# Design review: a minibinder against a Legionellaceae endospore appendages core domain-containing protein

Target sequence, possibly a single domain of the protein: MTKYIHLSIVLLIGFLCSQAHAQKTINLSPNETKLLANNTLWTINATCTIQGSKRSHGKIKISVLKNKGTINGKNLSTGHATTVTVKNNSSISVSAEAGTQINLINLGNEGLQAVCNT

Starting design, an 83-residue minibinder: SPELAELARLAAEAGQSEENLKKFFKYLKKEVLKMGMSEKEFDRIAKKFEEKRKALRKNGKMTQKNFQKLMIETGKDLAKALN

A model of the two together, with the target as the first chain:
């Protein structure tokens, strides 16, 4: 019946239209903490470019509060953290499994901006 | 059809959260039961989806592509069951 053909076509179109590149900008003042969550039902892979420190190194502590992921290839699970030393245009690779929550803290003295692309 | 349009919207958003997935399956169930599918048949297909989703998560293979493949597979299962 035509209704069943339309059902399959509609579901296929809906699923295909969910494909999108996303960019997220994260601003961290000195000692600011931000909670980020992967609320989607799949693993998110992102590359984040850091802006804000021209001559000095910045430090960002990344803690996994729920589930797991990777930071620059390092596996982290709940209760574990890593610190990344960054400077202007540094790149951080992030993989976050579905439902992962991470906590970011800027340990440096200068504001930082992370521009993350998926 | 407004029903098909709403279903497409919910399908496009289904992977954004557990809440959205639940909304999608709830609306989908209502619509396919109206088309003549038994509740038993729908529940079997929905259970198959959840079992496969759980297995993909356990094996670290729950990518966006694999989620989409699973959603497409489920749509095909529903279409076949309605024939």
């Amino acid at each position: 019946m035509t209704k069943y053909i339309h059902l399959s076509i509609v579901l296929l179109i809906g699923f295909l239209c969910s494909q999108a590149h996303a960019q997220k900008t994260i601003n961290l003042s000195p000692n600011e903490t931000k909670l980020l969550a992967n609320n989607t039902l799949w693993t998110i892979n992102a590359t984040c470019t850091i802006q804000g420190s021209k001559r000095s190194h910045g430090k960002i502590k990344i803690s996994v509060l729920k589930n797991k992921g990777t930071i620059n290839g390092k596996n982290l699970s709940t209760g574990h953290a890593t610190t990344v030393t960054v400077k202007n245009n540094s790149s951080i690779s992030v993989s976050a499994e579905a439902g992962t929550q991470i906590n970011l803290i800027n340990l440096g003295n200068e504001g930082l901006q992370a521009v993350c692309n998926t | 059809s407004p029903e098909l349009a709403e279903l497409a919207r919910l399908a496009a958003e289904a992977g954004q959260s557990e809440e959205n997935l639940k909304k999608f399956f709830k609306y989908l169930k209502k619509e396919v039961l109206k088309m003549g599918m038994s509740e038993k048949e729908f529940d079997r297909i929905a259970k198959k989806f959840e079992e496969k989703r759980k297995a993909l998560r356990k094996n670290g293979k729950m990518t966006q592509k694999n989620f989409q493949k699973l959603m497409i597979e489920t749509g095909k299962d529903l279409a076949k069951a309605l024939n």

The site on this endospore appendages core domain-containing protein has two parts. One is the target's largely hydrophobic N-terminal helix, presenting Y4, V10, L11, L12, G14 and F15, with polar S18 and Q19 at its far end. The other is a target loop running from N39 to T43. Helices 1, 2 and 4 of the starting binder meet the target helix, while binder G15 and M62 form backbone-to-backbone hydrogen bonds with target L41 and T43, respectively.

None of these binders has been made or assayed, and all structures and binding effects are computed predictions. Each variant is built on and compared with the incumbent, the best design up to that point.

## 1. A12P and S17E

With A12P and S17E, predicted binding is weaker than for the starting design. In binder helix 1, P12 keeps alanine's contact with target G14 and also reaches target S18. Binder loop position 17 only grazes target N39 and L41 either way. The contacts show no loss, but proline lacks an amide hydrogen and may disturb the helix.

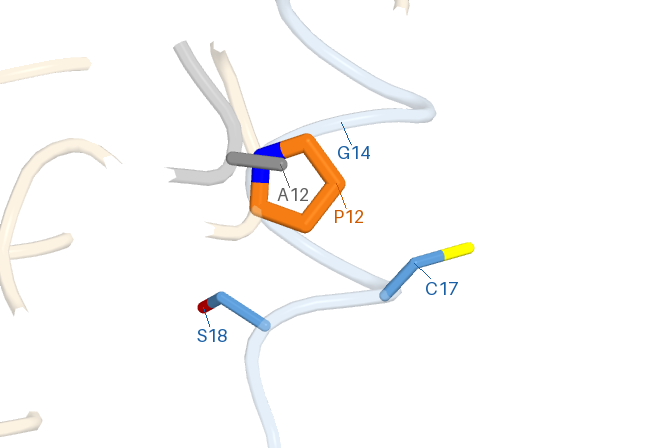
A12P beside target G14, C17 and S18, with the old side chain gray, the new one orange and target residues blue. Only one of the repeated predictions is pictured each time, with dashes for its possible hydrogen bonds; a bond that most other predictions lack is treated as absent in the text.

## 2. L28M and F67Y

L28M and F67Y leave the score about level, so the incumbent stays. In binder helix 2, M28 rests against target L11, where leucine only brushed target L7. In helix 4, binder Y67 covers target L41 and W42 as phenylalanine did, suggesting that either aromatic ring suits this patch. Binder Q68 loses its hydrogen bond to target S18.

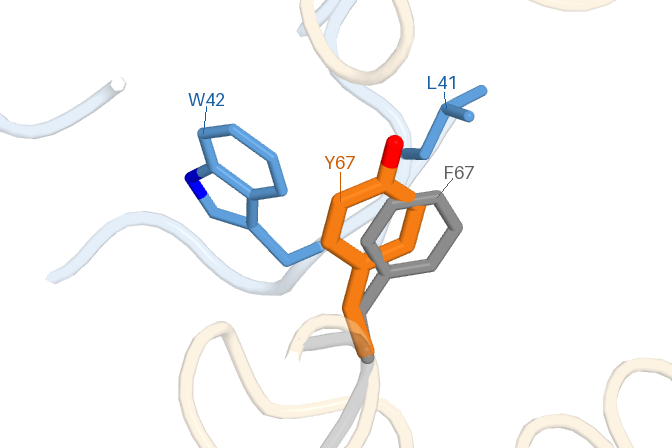
F67Y with target L41 and W42.

## 3. E18D and L82M

The variant carrying E18D and L82M is inferior by the score. Binder E18, in helix 2, lies against target L41, which the shorter aspartate hardly reaches. Near the binder's C-terminus, M82 gives up leucine's contact with target Y4, and binder Q68 again loses its bond to target S18. Thinner coverage of target L41 is one plausible cost.

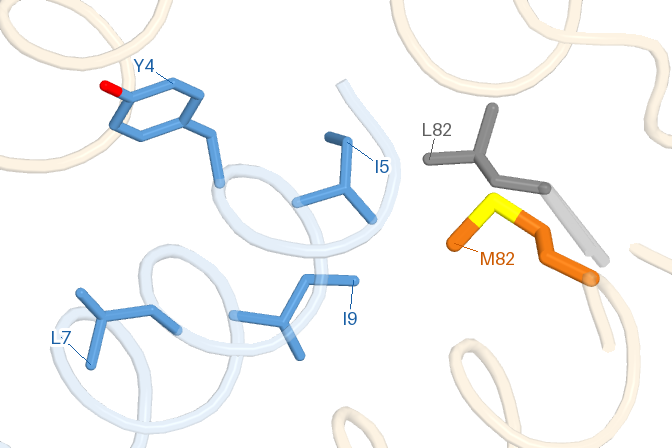
L82M near target Y4, I5, L7 and I9.

## 4. Q68T and L82K

Q68T and L82K give stronger predicted binding, and this variant becomes the incumbent. In helix 4, binder Q68 hydrogen-bonded to target S18, Q19 and the F15 backbone; T68 instead packs against target F15. Binder K82 retains little of leucine's contact with target Y4.

Helix 1 also adjusts: binder L7 gains target L7 and V10, and binder A11 gains target L11, while binder A12 leaves target G14. A closer hydrophobic fit may outweigh the lost polar bonds, though neither mutation can be credited alone.

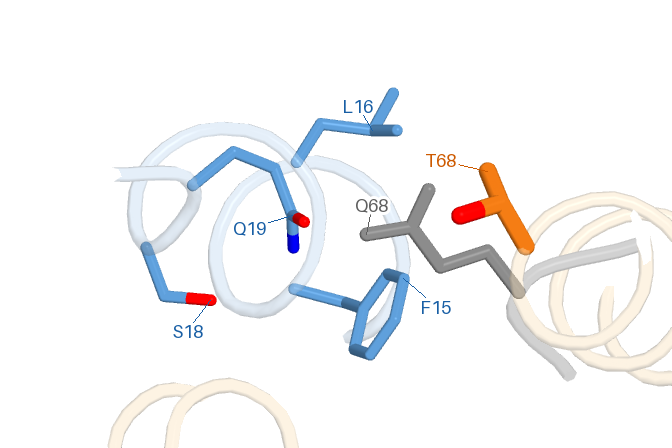
Q68T with target F15, L16, S18 and Q19.

## 5. M62W and T68V

Combining M62W with T68V makes the design far inferior by the score. In the incumbent, binder loop residue M62 pairs its backbone with target T43, and binder T68 meets target F15. The variant cannot be placed reliably on the target, so there are no new contacts to interpret. Tryptophan's bulk or the loss of threonine's hydroxyl could be responsible.

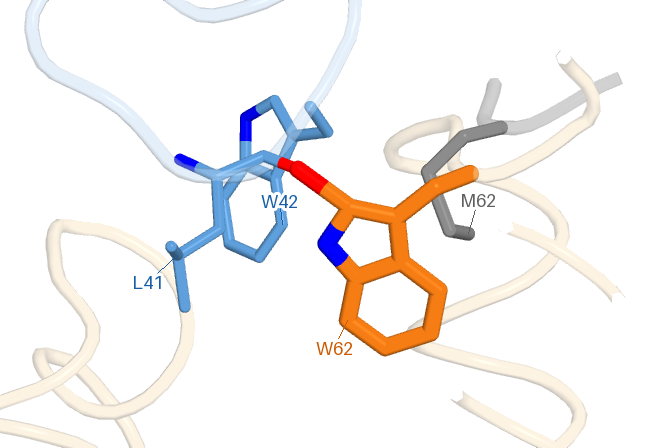
M62W with target L41 and W42.

## 6. A12Y and G75H

Predicted binding weakens with A12Y and G75H. Binder Y12 keeps the backbone hydrogen bond to target S18 and adds packing against target G14, C17 and S18. In helix 4, binder H75 trades glycine's backbone bond to target S8 for packing against target S8, L11 and L12. However, binder L4 loses target H6, and binder L7 loses target L7 and V10, suggesting that the larger rings prop the helices apart.

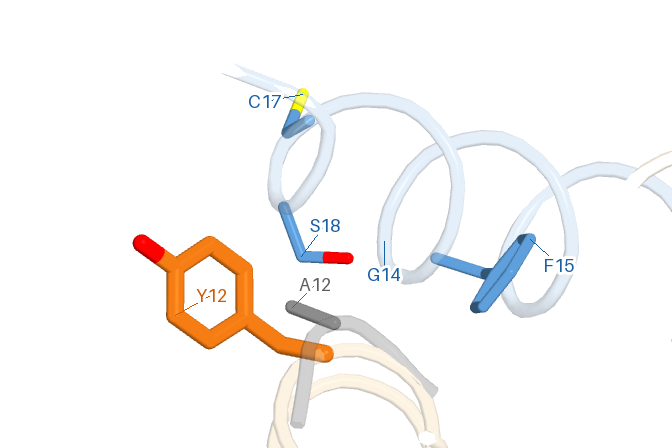
A12Y beside target G14, F15, C17 and S18.

## 7. L21A and A81L

L21A with A81L is inferior to the incumbent by the score. Trimming binder L21 in helix 2 removes most of its contact with target L41, while L81 in the binder's tail meets target Y4 as alanine already did. Binder A12 regains target G14 but loses its bond to target S18, and binder L4 and L28 also shed contacts. Uncovering hydrophobic target L41 probably contributes.

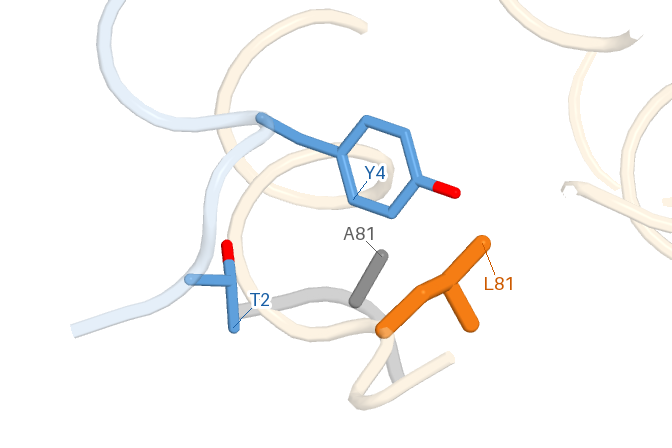
A81L with target T2 and Y4.

## 8. Q16W and L78F

Q16W and L78F produce much weaker predicted binding. Binder Q16, in helix 1, only skimmed target N39 and T40; W16 packs against target L41 and W42 and bonds to the backbone of target L41. In helix 4, binder F78 loses leucine's hold on target T2 and S8. The binder shifts, with its L4 and L7 leaving target V10, so the gain at the target loop appears to come at the helix's expense.

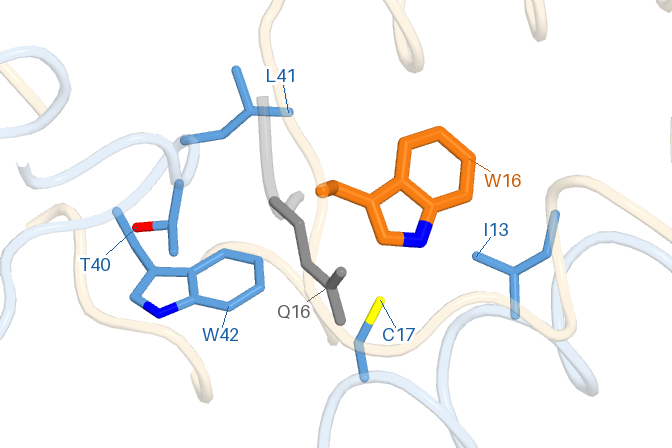
Q16W among target I13, C17, T40, L41 and W42.

## 9. A12K and M35Q

By the score, the A12K and M35Q variant is inferior. Binder K12 loses the backbone bond to target S18 and only brushes target F15 and L16. Binder M35, in helix 2, spanned target K3, Y4, H6 and L7, with a backbone bond to target K3; Q35 contacts just target I5. A polar amide is probably a poor substitute for flexible, nonpolar methionine here. Binder L7 and L28 also lose target L11.

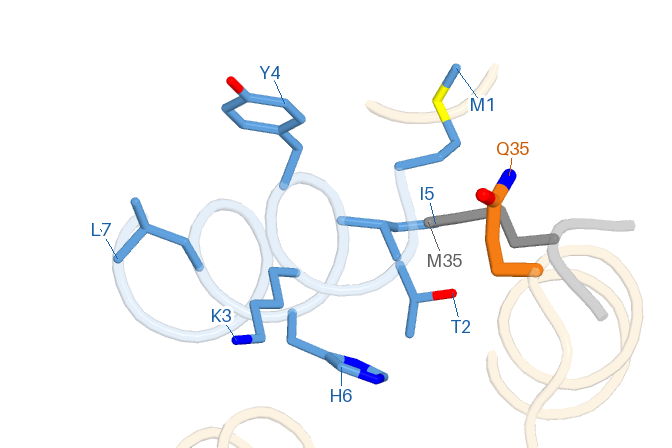
M35Q with target residues M1 through L7.

## 10. Q16N and A81I

Predicted binding is essentially unchanged by Q16N and A81I, and neither is kept. Binder N16 stays at the fringe of target N39 and T40, as glutamine did. Binder I81 retains target Y4 and adds a backbone hydrogen bond to target T2. That gain may be offset as binder L4 and M35 lose target H6 and binder L78 loses target S8.

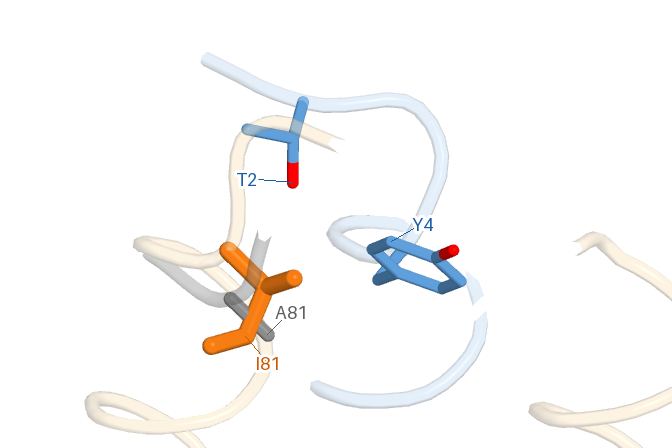
A81I beside target T2 and Y4.

## 11. F24M and G75A

The variant with F24M and G75A is superior by the score and takes over as incumbent. In helix 2, binder M24 keeps phenylalanine's contact with target L11. Binder A75 preserves glycine's backbone bond to target S8 and adds packing against target S8 and L12.

Binder A11, M62 and M71 gain target G14, W42 and L11, respectively, while binder L28 loses target L11. Alanine plausibly fills a small gap and steadies helix 4, although the flexible methionine may also help.

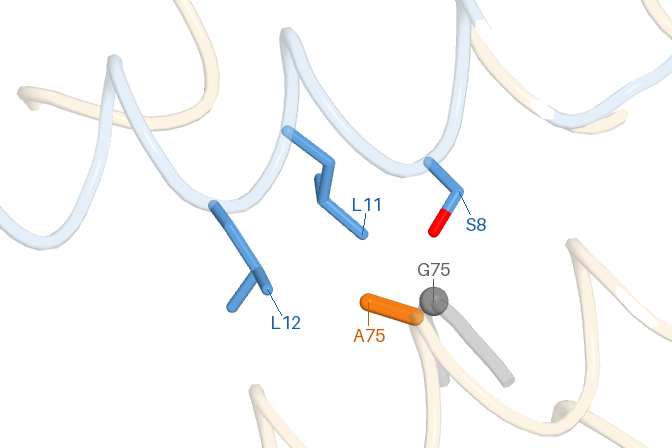
G75A with target S8, L11 and L12.

## 12. A11K and V32T

With A11K and V32T, predicted binding is far weaker. Binder A11 nestled against target L11, G14 and F15, whereas K11 finds no stable partner. In helix 2, binder T32 keeps valine's contact with target Y4 and adds target L7. Binder L4 and L7 leave target V10 as binder S17 engages the target loop. A long, charged side chain probably cannot fit alanine's tight, nonpolar spot.

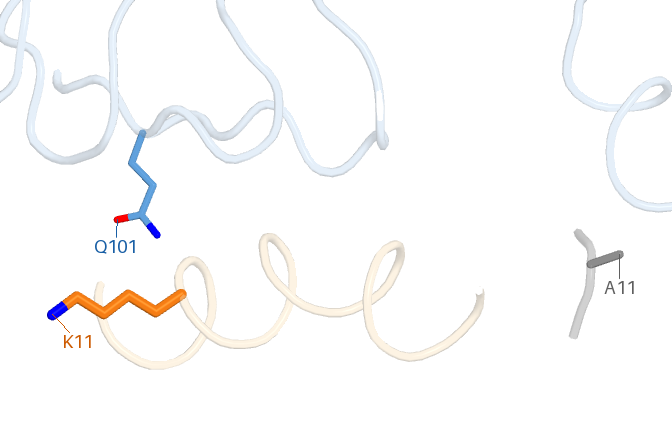
A11K with target Q101, the old binder overlaid on the new pose.

## 13. E18Y and A75L

E18Y plus A75L proves far inferior by the score. Binder Y18 largely loses glutamate's contact with target L41. Binder L75 keeps the backbone bond to target S8, but its packing moves from target S8 and L12 to target L11 and L12. As in the H75 variant, binder L7 loses target L7 and V10, which hints at crowding between the helices.

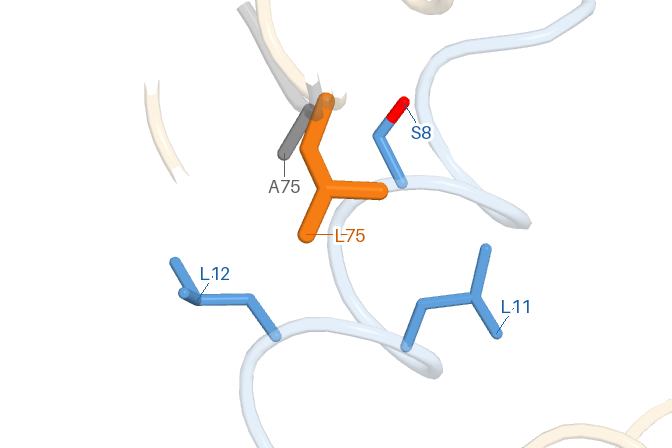
A75L against target S8, L11 and L12.

## 14. A11E and T63H

A11E and T63H weaken predicted binding sharply. Binder E11 retains alanine's contacts with target L11, G14 and F15 and adds hydrogen bonds to the backbone of the latter two. Binder loop position 63 remains marginal to target W42 and T43. Binder A12, M35 and M62 lose target S18, L7 and W42, respectively. Burying a carboxylate likely costs more than the new bonds return.

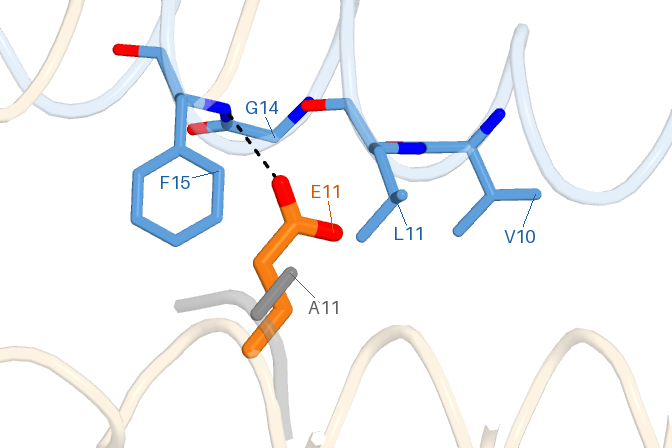
A11E among target V10, L11, G14 and F15.

## 15. G15D and A75V

Pairing G15D with A75V yields a variant that is inferior by the score. In helix 1, binder D15 keeps the backbone bond to target L41, packs against target F15 and W42, and hydrogen-bonds to target S18 and Q19. Binder V75 adds target L11 but loses its bond to target S8. The penalty may come from placing a charge between aromatic rings, or from valine's branching in a tight helical position.

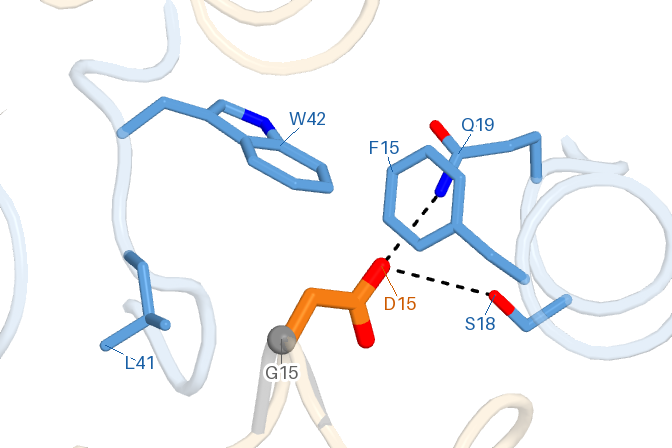
G15D with target F15, S18, Q19, L41 and W42.

## 16. Q16W and L21F

Much weaker predicted binding follows Q16W and L21F. Where glutamine was peripheral, binder W16 packs against target F15 and S18 and hydrogen-bonds to the latter. Binder F21 meets target L41 as leucine did. These contacts do not explain the drop, though both W16 variants fare very poorly, which casts suspicion on the tryptophan.

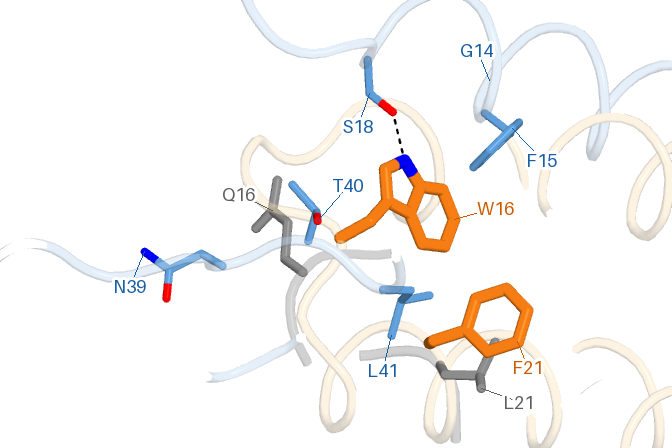
Q16W and L21F with target G14, F15, S18, N39, T40 and L41.

## 17. A8T and M62I

A8T with M62I roughly ties the incumbent by the score and is not carried forward. Binder position 8, in helix 1, scarcely reaches target V10 and G14 with either residue. Binder I62 preserves both the packing against target W42 and the backbone pairing with target T43, so isoleucine seems able to stand in for methionine. Binder A11 loses target F15 without evident net cost.

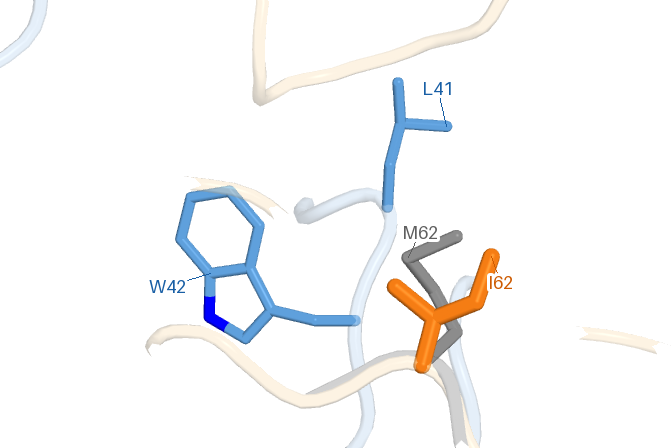
M62I beside target L41 and W42.

## 18. I72V and N83Q

I72V and N83Q make little difference to predicted binding, and the incumbent holds. In helix 4, the smaller binder V72 still reaches target L12. The binder's terminal residue switches its hydrogen bond from target Y4 to target K3. Both mutations conserve side-chain chemistry and the kind of contact, which may explain the tolerance.

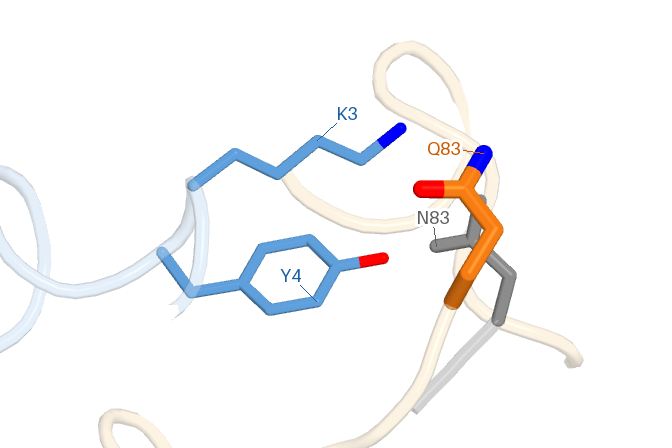
N83Q with target K3 and Y4.

## 19. A11D and M71I

The A11D and M71I variant is far inferior by the score. Binder D11 abandons target L11, G14 and F15 for a salt bridge with target K66, outside the site. The binder repositions, and its L4 and L7 lose target V10. In helix 4, binder I71 keeps methionine's contacts with target L11 and F15, making aspartate the likelier cause, consistent with the other charged residues tried at binder position 11.

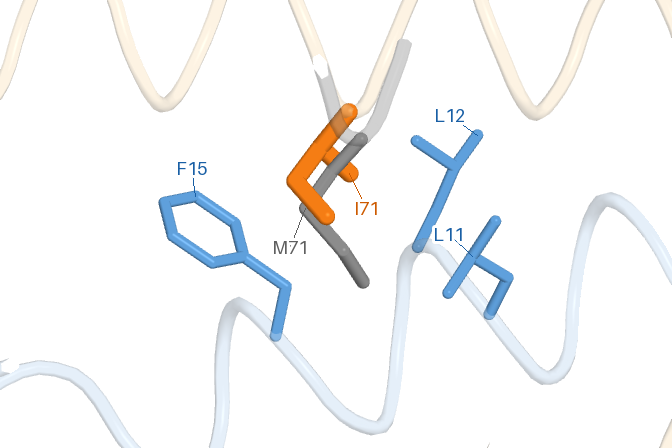
M71I against target L11, L12 and F15.

## The resulting design

The best design overall is variant 11, carrying F24M, Q68T, G75A and L82K. Its predicted binding is far stronger than that of the starting design, and its interface is modelled with confidence.

Final sequence: SPELAELARLAAEAGQSEENLKKMFKYLKKEVLKMGMSEKEFDRIAKKFEEKRKALRKNGKMTQKNFTKLMIETAKDLAKAKN

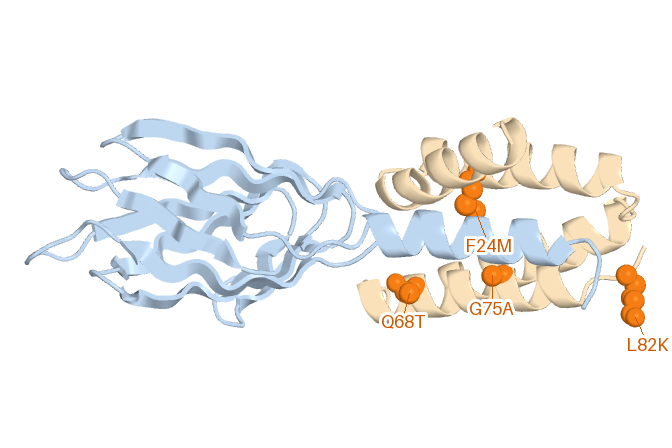
The whole final complex, with the target pale blue, the binder pale orange and side chains that differ from the start as orange spheres.

## What this target wants from a binder

The predictions favor a close, mostly nonpolar fit along the target helix, with small residues where the chains approach most tightly. Because mutations come in pairs, the preferences at single positions are inferences. Alanine suits binder position 11, facing target L11, G14 and F15, and binder position 12, whose backbone bonds to target S18. It also suits binder position 75, against target S8 and L12, where variants with valine, leucine or histidine all lose ground.

Around these, the favored design uses aliphatic or methionine side chains: binder L4 and L7 on target V10, binder M24 and M71 on target L11, binder V32 and M35 on target Y4, and binder I72 or V72 on target L12. Compact binder T68 sits against target F15.

At the target loop, the predictions favor keeping the backbone bonds from binder G15 and M62, with binder E18 and L21 covering target L41. Target W42 is served by phenylalanine or tyrosine at binder position 67 and methionine or isoleucine at binder position 62.

On the binder, they argue most consistently against charge at position 11, tryptophan at 16 and anything larger than alanine at 12 or 75. Extra local contacts often accompany weaker predicted binding, so a promising mutation should also leave binder L4 and L7 seated on the target helix.